Edits to a minibinder against an alphaproteobacterial methyltransferase

The target is a methyltransferase from Alphaproteobacteria, possibly one domain of it.

Target sequence: MGKRSRFDRIDKDLYRTTDPKPVARLLPWLAPGASFVEPCVGWGDLVGPLMRAGHDCRGRYDVEARYPGVERLDARKFDAEALRGADYIITNPPWMRELLHELIDVLPRLAPTWLLFDSDWMHTGFAASRLRRCQAIVSVGRVKWFRHSRHASTDNCCWYLFDARAVATTGPVFLRGAA

Starting binder sequence: MSEEELREVLKAKIESYPYNRPFFPDFKAYLSFILKDPIFKEYKEEVLKLVETDPELRKYAEER

Folding the sequences together gives this model.
Amino acid sequence: MGKRSRFDRIDKDLYRTTDPKPVARLLPWLAPGASFVEPCVGWGDLVGPLMRAGHDCRGRYDVEARYPGVERLDARKFDAEALRGADYIITNPPWMRELLHELIDVLPRLAPTWLLFDSDWMHTGFAASRLRRCQAIVSVGRVKWFRHSRHASTDNCCWYLFDARAVATTGPVFLRGAA
Amino acid sequence: MSEEELREVLKAKIESYPYNRPFFPDFKAYLSFILKDPIFKEYKEEVLKLVETDPELRKYAEER
């Protein structure tokens, strides 16, 4: 019960992945060479490893453009032009509940959308209606986050694949992380 | 953050350099960018030393 209060501590800059596990667990479930866009790119922690594995990044977006090549765009305003014909949307979104749910509702209308966030969400009442559009859940396990240089925390995380254009399903398939 | 954790994080950033290179004039500029990341706030000197000395982390240090 008290564990759920994590969603009440909201600042998207506090939820960064420097852990290699999330990309490693996702790669087996991506078609070889599949292209993507990153609507919440932050410091680019997902883009480099995905491109190294052979996946084309067609766009890097954030509300803050921290480096050249990042286009300023609110992920809630994402559209077909920003997709640039990519096969997937892949990101570690902000975990604040209201914003997270907006992205789960908006992004999958454009393309199949892989979102990295905490595993506890799937057990909430708010997830029930949204899981109908969730095609797969990939278990990542514990992911280490560095809120700043001296402090780390861990969370059990999953990749959730949403696709709002999919025909109604009986629920997502649950996938183990690859060895 | 332990030294081993610092090396892992830095290695991920260094291995990403070829895929960010179009946005930076050289590795020195890229290194300056990644050092702005708050994760390295208290380790800037250690990062610079590792980039100069560690075989896996220094492969772009001499780029012109």

Every structure here is computed rather than measured, and so is every outcome: each change in binding reflects how a structure prediction model rates the interface of that variant.

1. The starting design is the first running best. What happens when a mutant carries four edits, Ser16 to Leu and Asn20 to Phe in helix 1, and Ala29 to Asp and Lys36 to Glu in helix 2?

Prediction: the mutant ranks better and becomes the running best. Ser16 only grazes the target's Gly48 and Pro49, while Leu16 packs against both. Asn20 gives up a hydrogen bond to target Arg60, and Phe20 packs on Gly44 and Tyr67 instead. Residue 29 has no steady target contact before or after, and residue 36 lies against Trp43 either way. A likely reason is the added nonpolar surface, though the four edits are not separated.

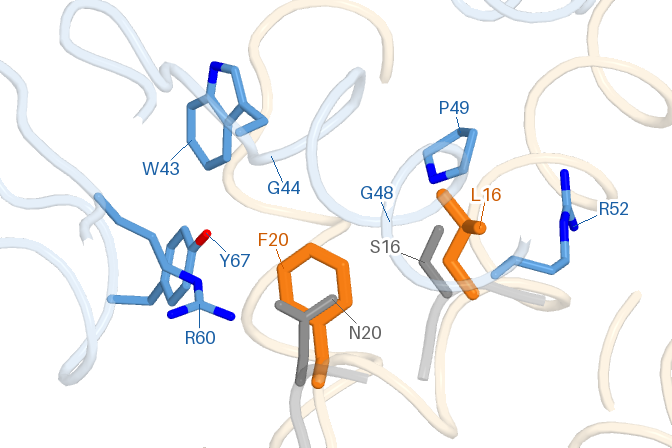
Close-up of Asn20 to Phe and Ser16 to Leu, with the old side chains gray, the new ones orange and target residues including Gly44, Gly48, Pro49, Arg60 and Tyr67 blue. In every panel, a dashed line is a polar contact in that particular model; the text counts only contacts that most of the models share.

2. Leu16 now sits against Gly48 and Pro49. What does a larger, aromatic side chain do there, in the single edit Leu16 to Trp?

Prediction: predicted affinity increases, and this mutant is the new running best. Trp16 keeps the contacts with Gly48 and Pro49 and adds Thr18 and Asp45 of the target. Elsewhere, binder Met1 gains packing on Phe146, Pro38 on His148 and Tyr43 on Ser149. The gain probably comes from size, since the larger side chain covers more of the target.

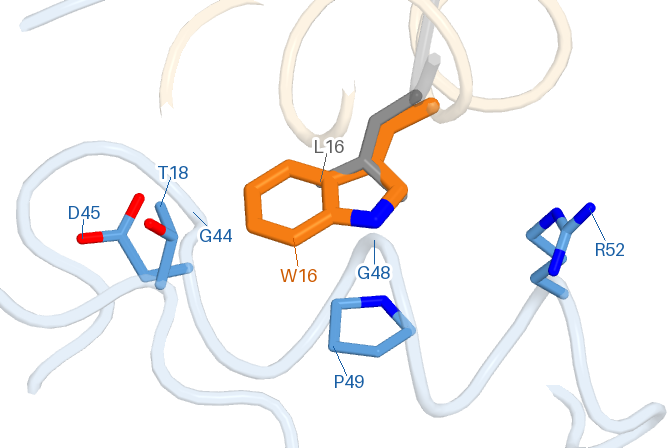
Close-up of Leu16 to Trp, with target residues including Thr18, Asp45, Gly48 and Pro49.

3. What if four edits arrive together, Glu5 to Arg and Glu15 to Gln in helix 1, and Phe40 to His and Lys41 to Tyr in helix 3?

Prediction: the mutant ranks far worse, so the running best stays. Before the edits, Glu5 forms a salt bridge with target Lys144, Glu15 lightly touches Arg52, and Phe40 and Lys41 lightly touch Ser149. The model finds no reliable placement for the mutant, so its new contacts cannot be read. Arg5 would bring positive charge towards Lys144, which may contribute, but the edits cannot be told apart.

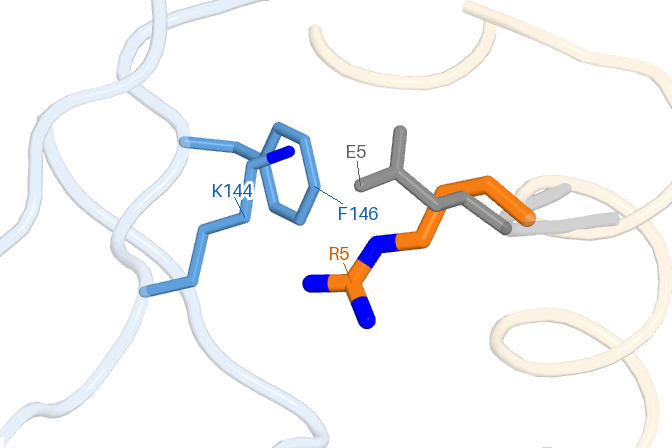
Close-up of Glu5 to Arg, the variant laid onto the earlier design's pose, with target residues Lys144 and Phe146.

4. Phe33, in helix 2, packs on Trp43, Arg66 and Tyr67 of the target. Can a smaller, branched side chain replace it, as in Phe33 to Ile?

Prediction: this edit ranks far worse and is not kept. Ile33 still packs on Trp43 but loses Arg66 and Tyr67. Binder Phe23 also loses its packing on Tyr67, and Glu36 its packing on Trp43. Lys13 gains a hydrogen bond to the backbone of Trp43, which does not make up the difference. The likely cause is the loss of a broad aromatic surface.

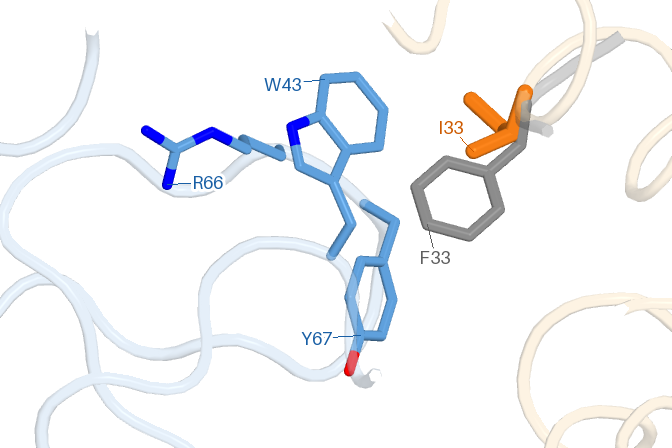
Close-up of Phe33 to Ile, with target residues Trp43, Arg66 and Tyr67.

5. Glu36, near the end of helix 2, rests against Trp43. What does Glu36 to Pro do?

Prediction: predicted affinity decreases by a large margin, and the running best is unchanged. The mutant has no dependable predicted pose, so the fate of the Trp43 contact is unknown. Proline fits poorly within most helices, so the edit may disturb the binder's own fold as much as its contact with the target.

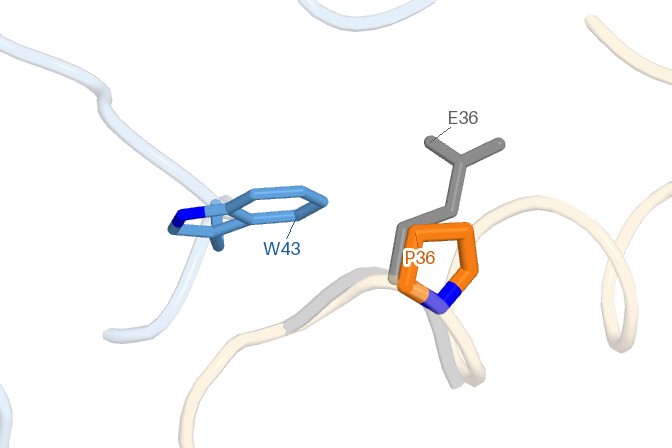
Close-up of Glu36 to Pro, with target residue Trp43.

6. Val9, in helix 1, packs on target Thr18. What if it becomes acidic, in the edit Val9 to Asp?

Prediction: the mutant ranks about level with the running best, which stays in place. Asp9 swaps the packing for a hydrogen bond to Thr18 and a salt bridge with Lys144. In the same model, however, Glu5 loses its own salt bridge with Lys144. The even result may reflect this exchange: one acidic partner for the lysine replaces another.

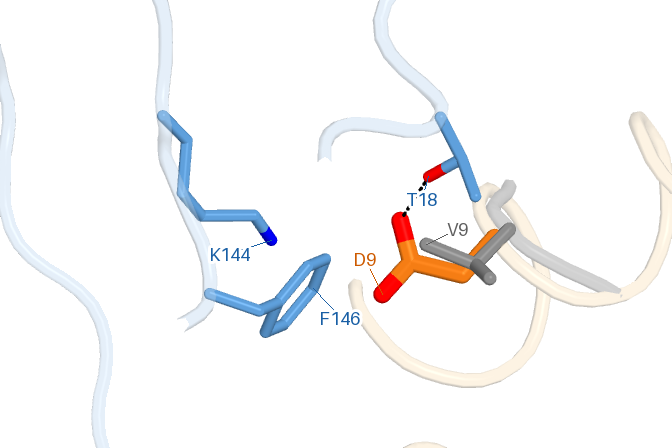
Close-up of Val9 to Asp, with target residues Thr18, Lys144 and Phe146.

7. Phe23, in helix 1, packs on Arg60, Tyr67, Pro68 and Gly69. Does a polar side chain serve as well, in Phe23 to Gln?

Prediction: it ranks worse, and the edit is dropped. Gln23 makes a hydrogen bond to Arg60 and still packs on Tyr67 and Pro68, but its contact with Gly69 goes. Away from the edit, Pro38 loses its packing on His148 and a backbone hydrogen bond with Ser149. One polar contact probably does not repay the lost aromatic surface.

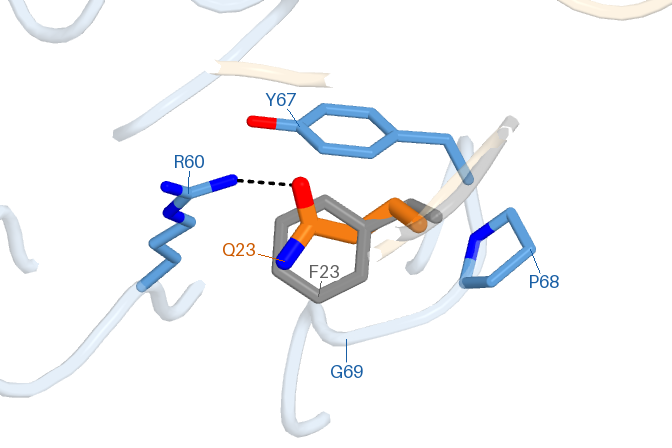
Close-up of Phe23 to Gln, with target residues Arg60, Tyr67, Pro68 and Gly69.

8. Back at position 33, does a long, flexible, nonpolar side chain do the work of the ring, in Phe33 to Met?

Prediction: predicted affinity decreases, and Phe33 remains. Met33 keeps Trp43 and Tyr67 but loses Arg66, and Phe23 again loses its packing on Tyr67. Nonpolar character alone seems insufficient here; the flat ring appears to matter too.

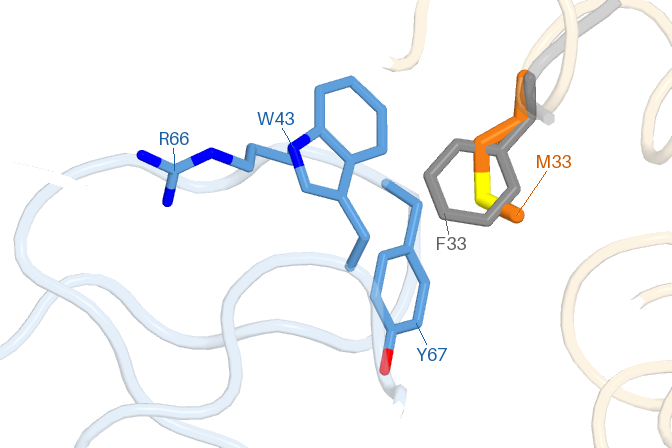
Close-up of Phe33 to Met, with target residues Trp43, Arg66 and Tyr67.

9. How does a mutant fare with Phe20 to Tyr in helix 1, Phe33 to Ile and Glu36 to Asn in helix 2, and Pro38 to Glu in helix 3?

Prediction: far worse than the running best, which is retained. The original residues pack on Gly44 and Tyr67 (Phe20), on Trp43, Arg66 and Tyr67 (Phe33), and on Trp43 (Glu36 and Pro38). No trustworthy pose shows what replaces them. Phe33 to Ile is already far worse alone, so it may account for much of the drop; the other three edits remain unresolved.

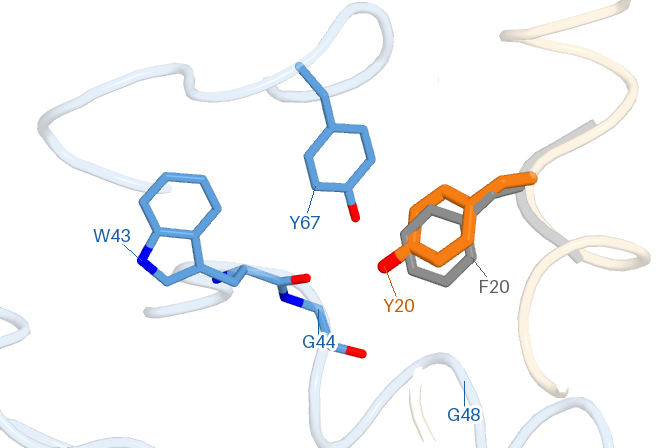
Close-up of Phe20 to Tyr, the variant laid onto the earlier design's pose, with target residues Trp43, Gly44, Gly48 and Tyr67.

10. What follows from Met1 to Phe in the N-terminal loop, Glu5 to Thr and Phe23 to Tyr in helix 1, and Lys41 to Arg in helix 3?

Prediction: this mutant ranks far worse and is set aside. Phe1 still packs on Phe146, and Tyr23 keeps all of Phe23's packing while adding a hydrogen bond to Arg60. Arg41, like Lys41, only brushes Ser149. The clearest loss is at position 5, where uncharged Thr cannot keep the salt bridge with Lys144. That may weigh on the result, but the edits are not isolated.

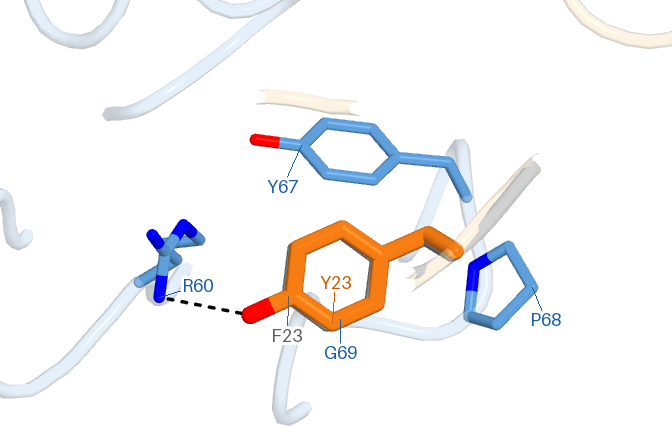
Close-up of Phe23 to Tyr, with target residues Arg60, Tyr67, Pro68 and Gly69.

11. Glu42, in helix 3, packs on Ser149 and Arg150 and forms a salt bridge with Arg150. What happens when its charge is removed, in Glu42 to Gln?

Prediction: the mutant ranks better and becomes the running best. Yet Gln42 only skims Ser149 and Arg150, and the salt bridge is gone. Pro38 and Tyr43 also lose contacts nearby. The listed contacts do not explain this gain.

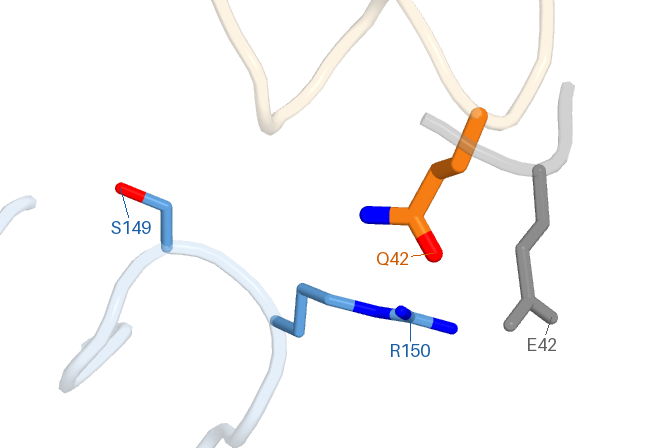
Close-up of Glu42 to Gln, with target residues Ser149 and Arg150.

12. Could an acidic side chain at position 23 exploit the positive charge of Arg60, in Phe23 to Glu?

Prediction: the edit ranks worse and is not carried forward. Glu23 does form a salt bridge with Arg60 and still packs on Tyr67 and Pro68, but it loses Gly69. As with Gln at this position, a polar link to Arg60 seems not to compensate for the missing ring.

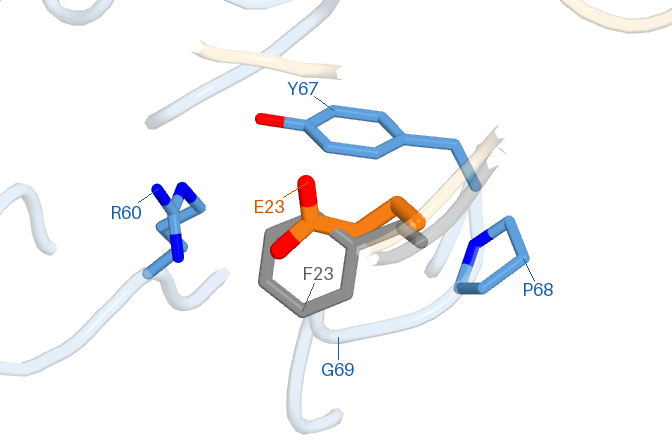
Close-up of Phe23 to Glu, with target residues Arg60, Tyr67, Pro68 and Gly69.

13. Is Leu, another compact nonpolar residue, acceptable at position 33, in Phe33 to Leu?

Prediction: predicted affinity decreases greatly, and Phe33 stays. Leu33 holds on to Trp43 and Tyr67 but not Arg66, and Phe23 loses Tyr67. The loss of aromatic surface is again a plausible reason, although these contacts match those of Met33 and do not show why Leu fares worse.

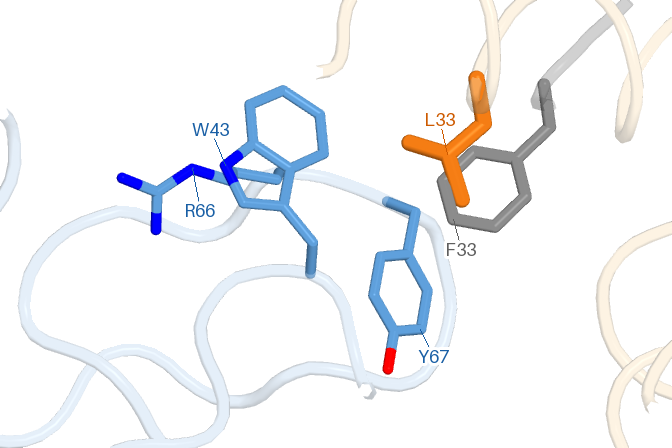
Close-up of Phe33 to Leu, with target residues Trp43, Arg66 and Tyr67.

14. What does Met1 to Phe do when made alone?

Prediction: it ranks worse, leaving the running best as it is. Both Met1 and Phe1 pack on target Phe146. Binder Lys13 now comes close to Arg16, and this pairing of like charges may cost a little, but the contacts offer no firm explanation.

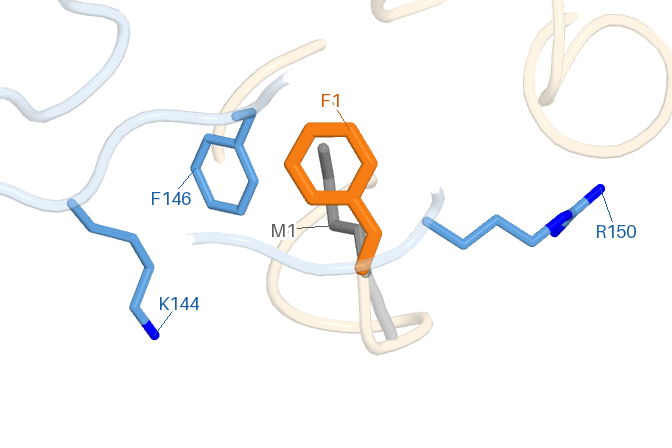
Close-up of Met1 to Phe, with target residues Lys144, Phe146 and Arg150.

15. What happens with Glu15 to Asn and Phe20 to Leu in helix 1, Phe24 to Met in the loop that follows, and Glu36 to Arg in helix 2?

Prediction: far worse, and none of the four is kept. In the running best, Glu15 forms a salt bridge with Arg52, Phe20 packs on Gly44 and Tyr67, Phe24 on Tyr67 and Pro68, and Glu36 on Trp43. The mutant's pose is too uncertain to compare. Removing two aromatic rings and an acidic group may hurt, but the shares are unknown.

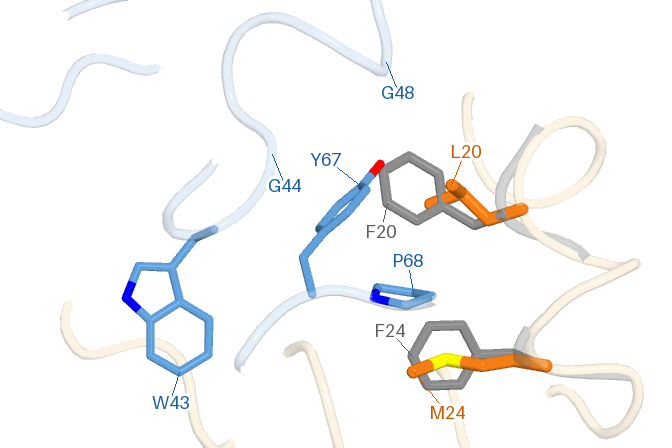
Close-up of Phe20 to Leu and Phe24 to Met, with target residues including Gly44, Tyr67 and Pro68.

16. How does a mutant rank with Met1 to Trp in the N-terminal loop, Val9 to His and Trp16 to Lys in helix 1, and Pro38 to Val in helix 3?

Prediction: it ranks far worse, and the running best stands. There, Met1 packs on Phe146, Val9 on Thr18, Trp16 on Asp45, Gly48 and Pro49, and Pro38 on Trp43 and Ser149. No settled pose emerges for the mutant. Lys16 gives up the large aromatic surface, a possible factor, but the drop belongs to the group.

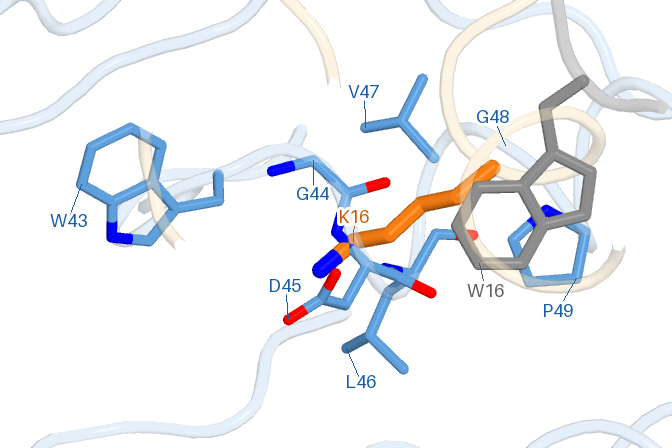
Close-up of Trp16 to Lys, the variant laid onto the earlier design's pose, with target residues including Asp45, Gly48 and Pro49.

The overall best is the mutant from paragraph 11. It carries Trp16, Phe20, Asp29, Glu36 and Gln42, and it ranks far better than the starting design.

Final binder sequence: MSEEELREVLKAKIEWYPYFRPFFPDFKDYLSFILEDPIFKQYKEEVLKLVETDPELRKYAEER

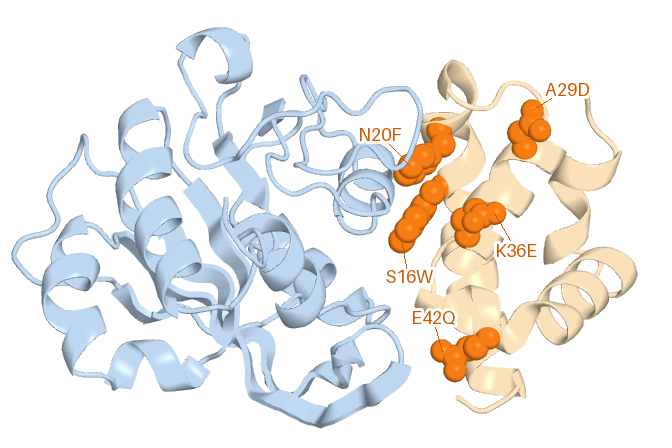
The whole final complex, with the target pale blue, the binder pale orange and the side chains that differ from the start shown as orange spheres.

What does this target want from a binder? The predictions favor aromatic side chains at the center. Position 33 needs Phe against Trp43, Arg66 and Tyr67; Ile, Met and Leu all rank worse. Position 23 also favors Phe over Gln or Glu, even though both of those reach Arg60. Tyr there is tried only within a losing group. At position 16, Trp beats Leu beside Gly48 and Pro49. Phe20 arrives in a winning group, so its own share is unproven.

Around this center, acidic residues suit the target's basic ones: Glu5 with Lys144, Glu15 with Arg52 and Asp37 with Arg16. Lys13 pairs with Asp45 in the same way. These pairings are sensible to keep, but no single edit tests them. Charge is not always favored, since Gln42 ranks above Glu42 despite losing a salt bridge. Position 9 accepts Val or Asp about equally, and position 1 prefers Met to Phe.

The predictions advise against proline at position 36, against trading the rings at 23 or 33 for polar or smaller side chains, and against reading any one edit's worth from a group that fails together.